Target, a FLYWCH-type domain-containing protein from Bdelloidea (possibly one domain of it): MSNNEWQVLNVVKTLDEVTALVQQHQVSKFRTSNLKTSTKYSYRCSQYRKYPLCRYDIHVNILDNNPDDIKILSKNVHSHQQHNTTTRLPSSVRESVAKYVKCDLTQTQMKSALSIDHSNIPLPSSQLSNIIRYNRRKNNPEIFYK

Starting binder, an 89-residue minibinder: DAARLRLLQIIENSNPEHRRNYLEDLRAMAGASPEERAAIRQRQAEYLLENMSPDLRQQYQYALETLRSSSNPEVRQLARETMAAIRAQ

Modelled complex:
């Protein structure tokens, strides 16, 4: 049987395009597989903790000998209402927040800077607060059984 | 509970991505229904079959088998459910 339910979602040339597309489809990387001649990245629903029954999966396989022909495969669809109330902000906004956190800006200062730098993007206060908290906390994971 | 510590050692000796996934899955199970917990374990079994070396996979299965004899009923149930998910693959 040649049909394994994986379908080509897109073909792109760069990792930046992969990052944008997986963010658009609301998945997060959960697995990297180092194969003999390629690297495979596996993504699952970014709201997996809330919807563990969601089986929307994305695979990206990057061939060592042809790294600018990147096929992005998907399987299933999200089994819940997507993102309109929990949408990820664009990567440009998220990158700006990461820079501002390194500069020790307050949340009020960050909101002001973002409204200038990204004036054409709606910035809901709760989404922004969540991104700021995430960026302040990253690199400090806690190990559950330690 | 020596077997639980051995399982944690196996997870900690895997690469950091494997350890992160295991911890995230434990957090997802904390508020999950029985159906949701079964789905999470199914994905763990898929991961085991695809991403662990045969030697590490054998050690993991051996640790789970040992945990079936744990004095802690919750640990015994976890081991049984995880092994069932692996066999369903």
């Amino acid at each position: 049987m040649s049909n394994n339910e994986w379908q080509v979602l897109n073909v792109v040339k760069t990792l930046d395009e992969v990052t944008a597309l997986v963010q658009q489809h609301q998945v997060s990387k959960f697995r990297t597989s180092n194969l003999k001649t390629s690297t495979k990245y596996s993504y699952r629903c970014s709201q997996y903790r809330k919807y563990p029954l969601c089986r929307y999966d994305i695979h990206v396989n990057i061939l060592d000998n042809n790294p600018d022909d990147i096929k992005i495969l998907s399987k299933n669809v999200h089994s819940h209402q997507q993102h309109n109330t929990t949408t990820r902000l664009p990567s440009s906004v998220r990158e700006s927040v990461a820079k501002y956190v390194k500069c020790d800006l307050t949340q009020t200062q960050m909101k002001s800077a973002l409204s200038i730098d990204h004036s054409n993007i709606p910035l809901p206060s709760s989404q922004l607060s969540n991104i700021i908290r995430y960026n302040r906390r990253k690199n400090n994971p806690e190990i559950f059984y330690k | 509970d020596a077997a639980r510590l051995r399982l944690l050692q196996i997870i900690e000796n895997s690469n950091p991505e494997h350890r992160r996934n295991y911890l995230e899955d434990l957090r997802a199970m904390a508020g999950a229904s029985p159906e949701e917990r079964a789905a999470i374990r199914q994905r763990q079994a898929e991961y085991l079959l695809e991403n662990m070396s045969p030697d590490l996979r054998q050690q993991y299965q051996y640790a789970l088998e040992t945990l079936r004899s744990s004095s802690n009923p919750e640990v015994r149930q976890l081991a049984r459910e995880t092994m069932a998910a692996i066999r369903a693959q």

The binder meets the target mainly through its helices 2 and 3. On the target, the site combines strand residues Phe30 to Ser33, Arg44 and Asp57 with helix residues Tyr48 to Lys50 and loop residues Pro52, Leu53 and Arg55. It is rich in arginine, with one acidic residue, Asp57, and a greasy patch around Tyr48, Pro52 and Leu53.

Every structure and every binding effect described here is computed; none has been measured.

In the starting design, binder Glu17, Asn21 and Asp25 on helix 2 engage target Thr32, Phe30 and Arg44. On helix 3, binder Ile40 and Arg43 cover Tyr48, while Glu46, Tyr47 and Glu50 face target arginines. This design is the first baseline.

Step 1: Leu26 and Tyr47

The changes are leucine 26 to glutamine and tyrosine 47 to arginine. Binder Leu26, on helix 2, has no steady contact with the target. Binder Tyr47, on helix 3, lays its ring against target Arg31.

The predicted consequence of making both changes is severely weakened binding, so the baseline stays. The model settles on no reliable pose, which leaves the new contacts unknown. A likely factor is that arginine 47 brings positive charge towards the positive Arg31, though the pair cannot be separated.

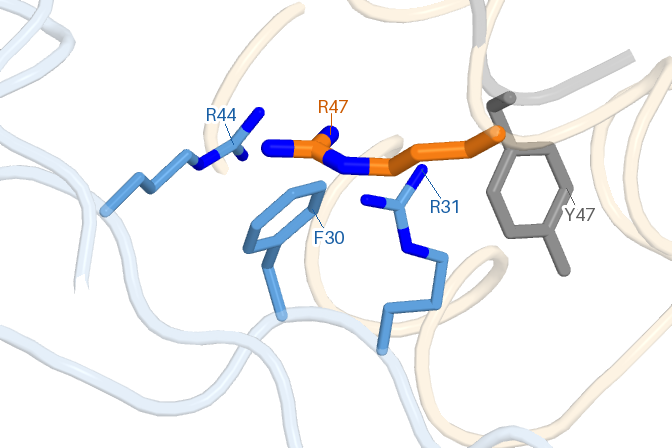
Tyrosine 47 to arginine, with the old side chain in gray, the new one in orange and target residues Phe30, Arg31 and Arg44 in blue. These views use one predicted model apiece and draw its polar contacts as dashes; the description keeps to bonds found in a majority of the models.

Step 2: Ala39 and Arg43

Here alanine 39 goes to leucine and arginine 43 to glutamine, both on helix 3. Binder Ala39 only grazes target Tyr48, Pro52 and Leu53. Binder Arg43 does more: it packs against Tyr48 and Arg55 and forms a salt bridge with Asp57, despite the like charge of Arg55.

Together, these changes are predicted to render the binder far less potent at binding the target. The baseline is kept. No trustworthy pose emerges, but glutamine is neutral and cannot keep the salt bridge to Asp57, which probably contributes. The share due to leucine 39 is unknown.

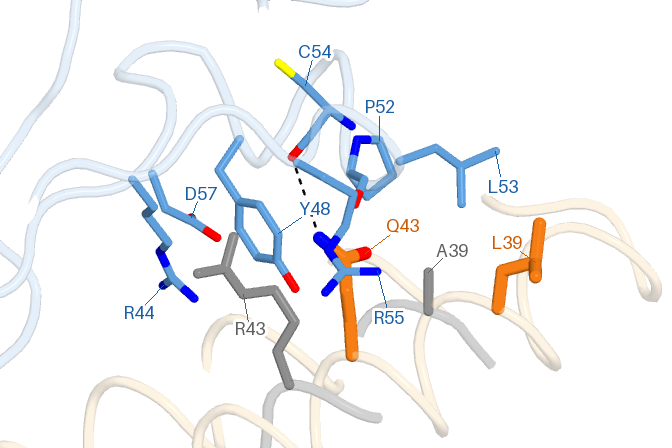
Arginine 43 to glutamine and alanine 39 to leucine, near target residues Arg44, Tyr48, Pro52, Leu53, Cys54, Arg55 and Asp57.

Step 3: Tyr47

This step makes one change, tyrosine 47 to histidine. As before, the tyrosine packs on target Arg31 from helix 3.

One would expect the histidine 47 variant, compared with the baseline, to bind the target more weakly. It is not carried forward. Its contacts cannot be read, as the predicted placement is uncertain. Histidine is smaller than tyrosine and can carry positive charge, so it is plausibly a poorer neighbor for an arginine.

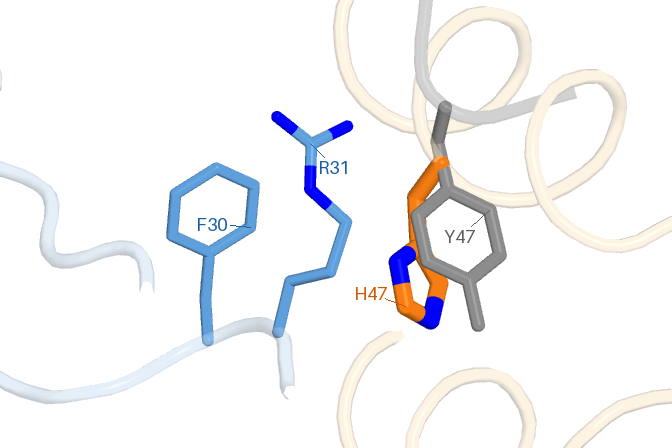
Tyrosine 47 to histidine, beside target residues Phe30 and Arg31.

Step 4: Glu12 and Arg27

Glutamate 12 becomes arginine and arginine 27 becomes serine. Binder Glu12, on helix 1, makes no steady contact with the target. Binder Arg27, on helix 2, sits near target Arg49, positive charge facing positive charge.

If both changes go ahead, the baseline is expected to be the better binder of the target, by a plain margin, and it remains in place. The model offers no dependable pose for the variant. Removing a like-charge neighbor might have been expected to help, so the contacts do not explain this result, and neither change can be singled out.

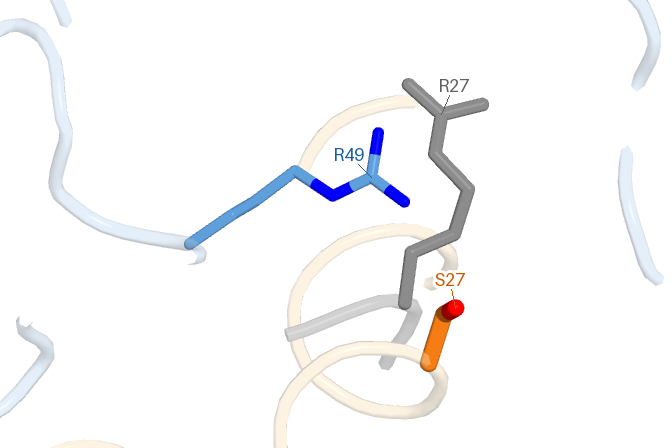
Arginine 27 to serine, facing target residue Arg49.

Step 5: Glu12 and Arg43

The changes are glutamate 12 to tyrosine and arginine 43 to glutamine. Binder Glu12 again starts without a steady target contact, while binder Arg43 holds its salt bridge to Asp57 and its packing on Tyr48 and Arg55.

The predicted consequence of this pair is binding weakened by a large margin. The baseline is unchanged. No pose is firm enough to show what replaces the old contacts. Loss of the positive charge opposite Asp57 is again a reasonable suspect, but tyrosine 12 arrives at the same time and may matter too.

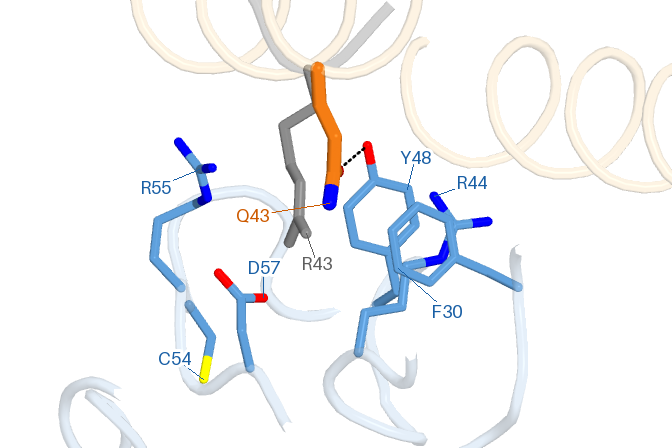
Arginine 43 to glutamine, near target residues Phe30, Arg44, Tyr48, Cys54, Arg55 and Asp57.

Step 6: Glu12 and Leu23

Glutamate 12 goes to methionine and leucine 23 to isoleucine. Neither binder residue, the first on helix 1 and the second on helix 2, has a steady contact with the target beforehand.

These changes are predicted to render the binder less potent at binding the target, and the baseline carries on. The variant's position on the target is left unresolved. With no contacts to lose at either site, the interface gives no explanation, and the effect cannot be assigned to one change.

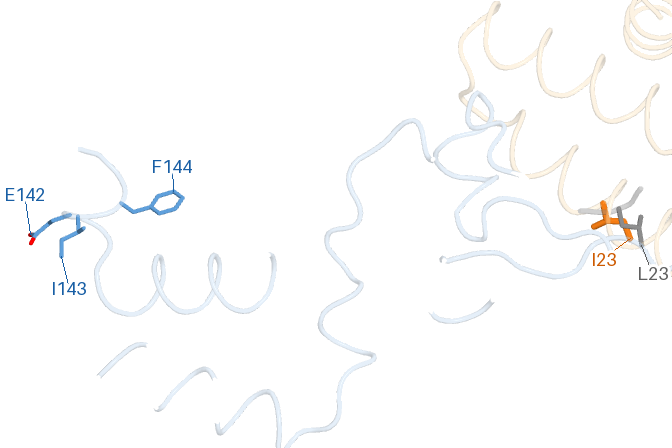
Leucine 23 to isoleucine, with target residues Glu142, Ile143 and Phe144 drawn.

Step 7: Ile40

Isoleucine 40 changes to glutamine, alone. On helix 3, binder Ile40 packs against target Tyr48 and Pro52, part of the greasy patch.

One would expect the glutamine 40 variant, compared with the baseline, to bind the target far more weakly. The baseline holds. The prediction gives no reliable new contacts. Because this change stands by itself, the loss belongs to it, and the likely reason is that a polar side chain suits an aromatic ring and a proline less well than a greasy one does.

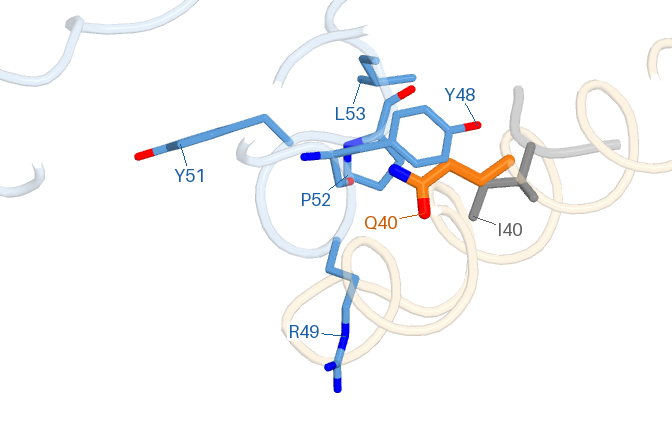
Isoleucine 40 to glutamine, near target residues Tyr48, Arg49, Tyr51, Pro52 and Leu53.

Step 8: Asn21 and Glu24

On helix 2, asparagine 21 becomes threonine and glutamate 24 becomes leucine. The side chain of binder Asn21 hydrogen-bonds to the backbone of target Phe30. Binder Glu24 makes only slight contact with target Arg44 and Arg49.

If these changes go ahead, the baseline is expected to be by far the better binder of the target, so it is retained. How the variant would sit is unclear. Leucine removes a negative charge close to two arginines, which may be part of the cost. Whether threonine 21 also hurts cannot be told from the pair.

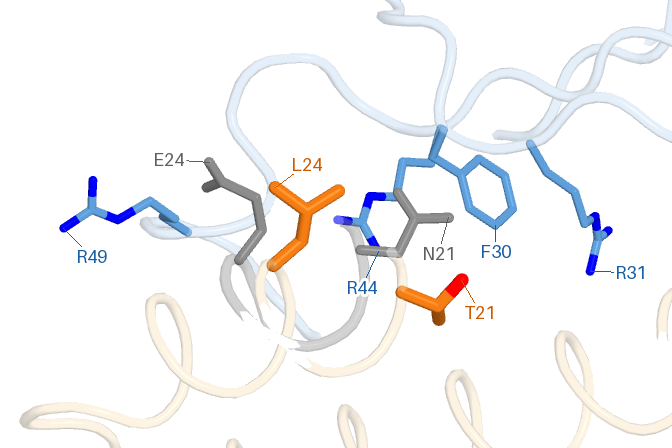
Asparagine 21 to threonine and glutamate 24 to leucine, near target residues Phe30, Arg31, Arg44 and Arg49.

Step 9: Glu12 and Ile40

This step joins glutamate 12 to tyrosine with isoleucine 40 to phenylalanine. Binder Glu12 has no steady target contact, and binder Ile40 packs on Tyr48 and Pro52.

The predicted consequence is greatly weakened binding, and the baseline goes on unaltered. Again there is no pose to trust. Phenylalanine is greasy, like isoleucine, but bulkier and flatter, so a poor fit in the same space is possible. Tyrosine 12 could equally be responsible.

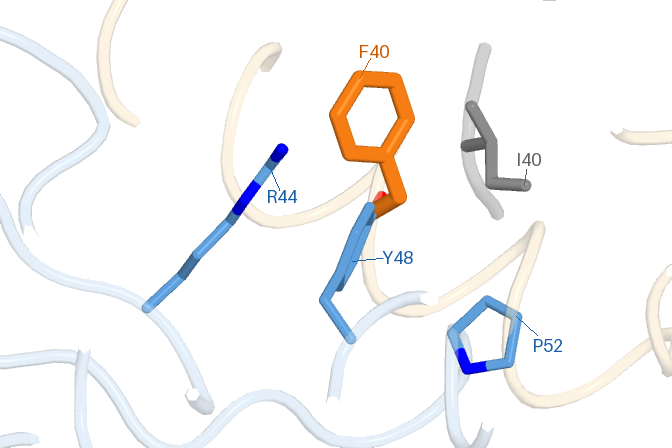
Isoleucine 40 to phenylalanine, near target residues Arg44, Tyr48 and Pro52.

Step 10: Arg20

Arginine 20 goes to leucine. Binder Arg20 lies on helix 2 and shows no steady contact with the target.

This change is predicted to render the binder far less potent at binding the target. The baseline stays. The new side chain cannot be placed with confidence. It is a single change, so the large loss is its own, yet nothing in the interface accounts for it.

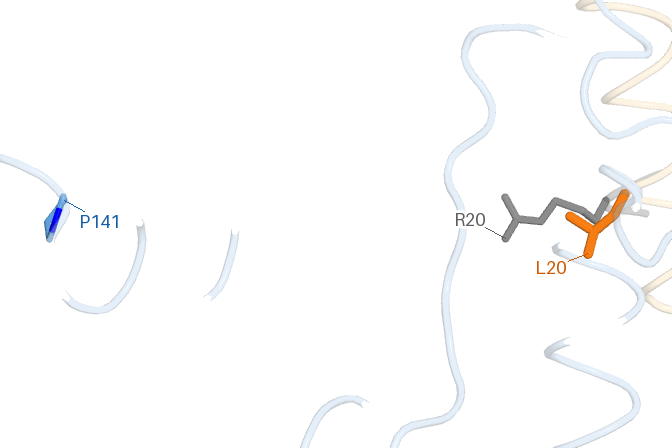
Arginine 20 to leucine, with target residue Pro141 drawn.

Step 11: Glu50

Glutamate 50 changes to aspartate. From helix 3, binder Glu50 forms a salt bridge with target Arg31.

One would expect the aspartate 50 variant, compared with the baseline, to bind the target more weakly. It is set aside. Its contacts remain undetermined. Aspartate keeps the negative charge but is shorter, so it may not reach Arg31 as well.

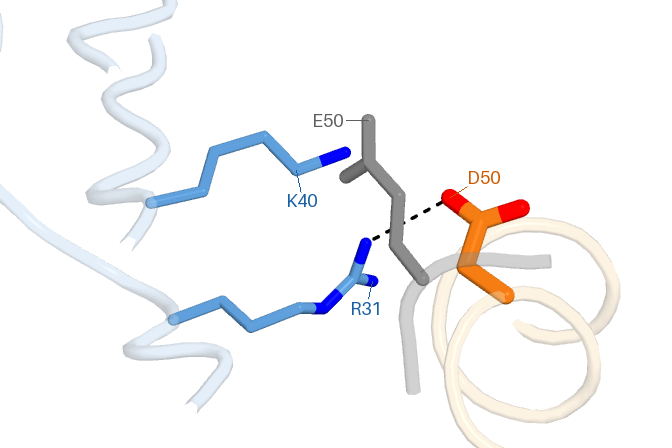
Glutamate 50 to aspartate, near target residues Arg31 and Lys40.

Step 12: Glu17 and Arg27

On helix 2, glutamate 17 becomes aspartate and arginine 27 becomes lysine. Binder Glu17 packs on target Arg31 and Thr32 and hydrogen-bonds to both the side chain and the backbone of Thr32. Binder Arg27 sits close to the like charge of Arg49.

If both changes go ahead, the baseline is expected to be outperformed by a wide margin as a binder of the target. The pair is carried forward as the new baseline.

Aspartate 17 keeps its packing on Arg31 and its bond to the Thr32 backbone, but loses the other Thr32 contacts. Lysine 27 now packs on Arg49, still with like charges close. Elsewhere, binder Asn21 gains a hydrogen bond to Arg44, and Arg20 packs on Lys29 despite their matching charges. Ala28 loses its packing on Arg49, and Asn51 its packing on Arg31. This mixed exchange does not explain so large a gain, and the two changes share the credit.

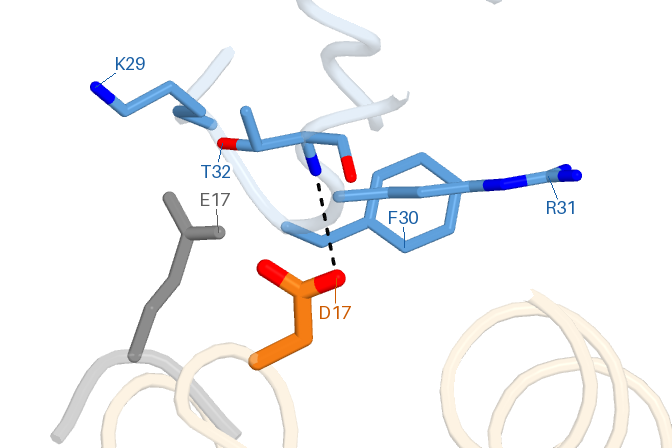
Glutamate 17 to aspartate, near target residues Lys29, Phe30, Arg31 and Thr32.

Step 13: Tyr47

Tyrosine 47 changes to aspartate. In the current baseline, this helix 3 residue packs on target Phe30 and Arg31.

The predicted consequence of this change is plainly strengthened binding, and aspartate 47 joins the baseline.

The new side chain still packs on Phe30 and now forms a salt bridge with Arg31. Binder Asn15 gains packing on Arg31 and a hydrogen bond to the Thr32 backbone, and His18 gains a hydrogen bond to Arg31. Arg20 loses its contact with Lys29, and Asn21 its packing on Phe30. The likeliest reason for the gain is the negative charge now paired with Arg31.

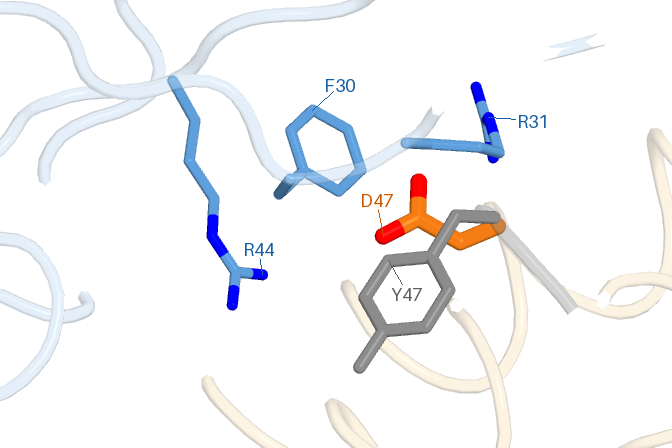
Tyrosine 47 to aspartate, near target residues Phe30, Arg31 and Arg44.

Step 14: Arg43

Arginine 43 goes to tyrosine, this time alone. In the baseline, the binder's arginine packs on target Arg44 and Tyr48 and holds a salt bridge with Asp57, with the like charges of Arg44 and Arg55 nearby.

The change is predicted to render the binder far less potent at binding the target, and the baseline stands. The model finds no convincing pose. Tyrosine is neutral at ordinary pH, so it cannot replace the salt bridge to Asp57, a probable cause of the loss.

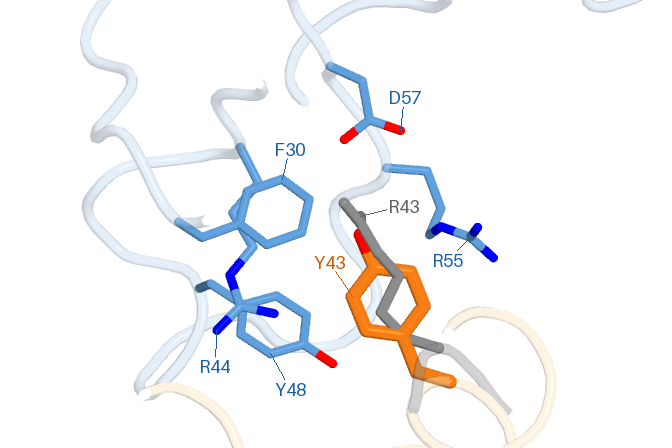
Arginine 43 to tyrosine, near target residues Phe30, Arg44, Tyr48, Arg55 and Asp57.

Step 15: Arg43

At the same position, arginine 43 now becomes glutamate, reversing the charge. The baseline contacts are those of the previous step.

One would expect the glutamate 43 variant, compared with the baseline, to bind the target much more weakly. The baseline is kept.

Here a pose can be read, and the binder sits differently on the target. Glutamate 43 forms a salt bridge with target Lys40, hydrogen-bonds to Ser42 and His59, and packs on both of them and on Phe30 and Arg31. The new contacts evidently do not compensate in the prediction. A negative side chain would repel Asp57 in the old position, which may be why the binder shifts.

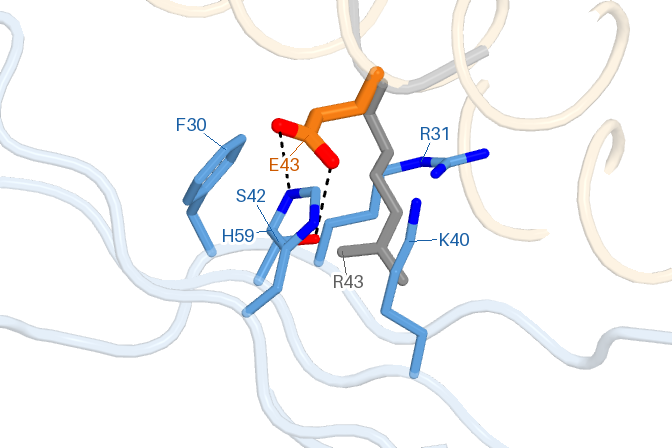
Arginine 43 to glutamate, near target residues Phe30, Arg31, Lys40, Ser42 and His59.

Step 16: Glu36

Glutamate 36 changes to alanine. On helix 3, this binder residue packs on target Pro52.

If the change goes ahead, the baseline is expected to be matched, with about equal binding. Since nothing is gained, glutamate 36 is kept.

Alanine has only a faint contact with Pro52, while binder Ala28 regains packing on Arg49. The glutamate has no charged partner here, so shortening it probably costs little.

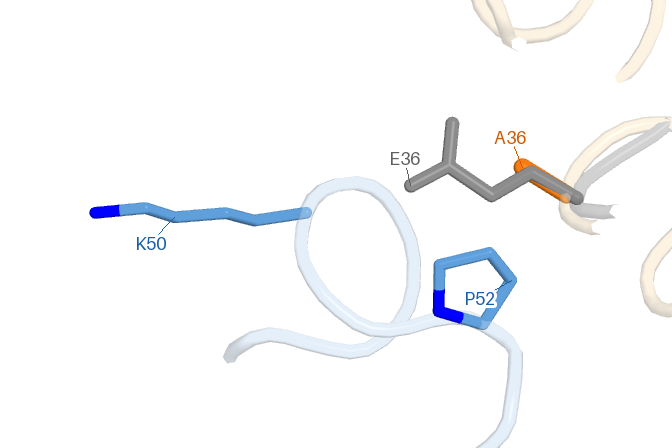
Glutamate 36 to alanine, near target residues Lys50 and Pro52.

Step 17: Asp17

Aspartate 17 goes to tryptophan. On helix 2, the binder's aspartate packs on target Arg31 and hydrogen-bonds to the Thr32 backbone.

The predicted consequence is drastically weakened binding, so aspartate 17 remains. The variant has no dependable pose. Tryptophan is far larger and carries no negative charge, so it probably fits poorly beside Arg31.

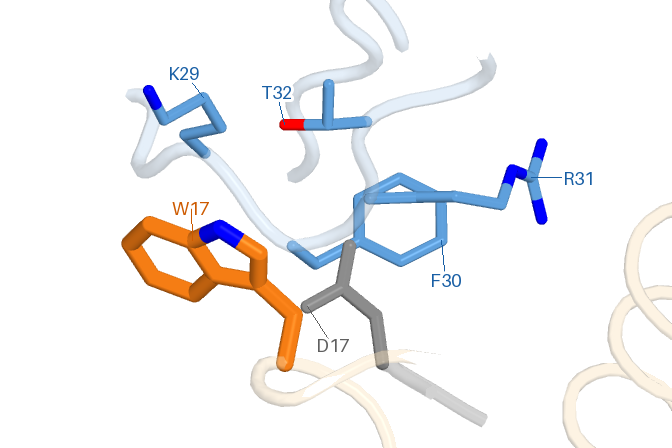
Aspartate 17 to tryptophan, near target residues Lys29, Phe30, Arg31 and Thr32.

The design that stands

The overall best is the baseline from step 13. It differs from the start by aspartate 17, lysine 27 and aspartate 47, and is predicted to bind far more strongly than the starting design.

Final binder: DAARLRLLQIIENSNPDHRRNYLEDLKAMAGASPEERAAIRQRQAEDLLENMSPDLRQQYQYALETLRSSSNPEVRQLARETMAAIRAQ

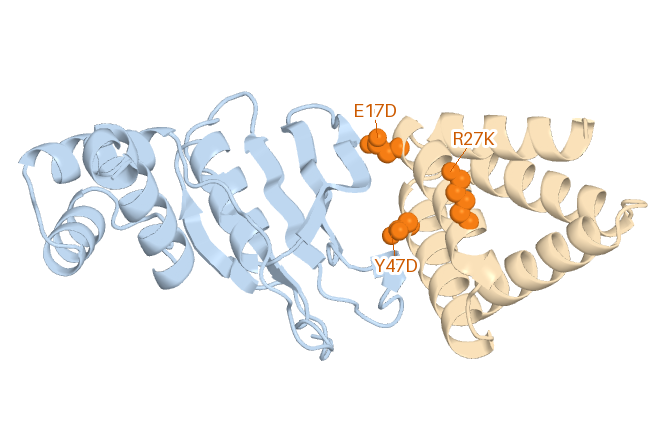
The whole final complex, with the target in pale blue, the binder in pale orange and the side chains that differ from the start as orange spheres.

What this target favors

The predictions favor negative or hydrogen-bonding side chains around target Arg31. Binder position 47 gains from aspartate, while histidine loses there, and arginine loses in a paired change. At position 17, a compact acid is favored over tryptophan; its advantage over glutamate was seen only alongside lysine 27. At position 50, glutamate is favored over aspartate in the starting design.

Position 43 calls for arginine, the partner of target Asp57. Tyrosine and glutamate each lose heavily alone, and glutamine does so in two pairs.

Position 40 needs a greasy side chain that fits against Tyr48 and Pro52. Glutamine is clearly disfavored, and phenylalanine is doubtful. Position 36 is tolerant, at least of alanine.

Keep Asn21 and Glu24 unless each is tested alone. Keep Arg20 too, though the reason for its importance is unclear. The main things to avoid are positive charge at position 47, loss of positive charge at 43, polarity at 40 and bulk at 17.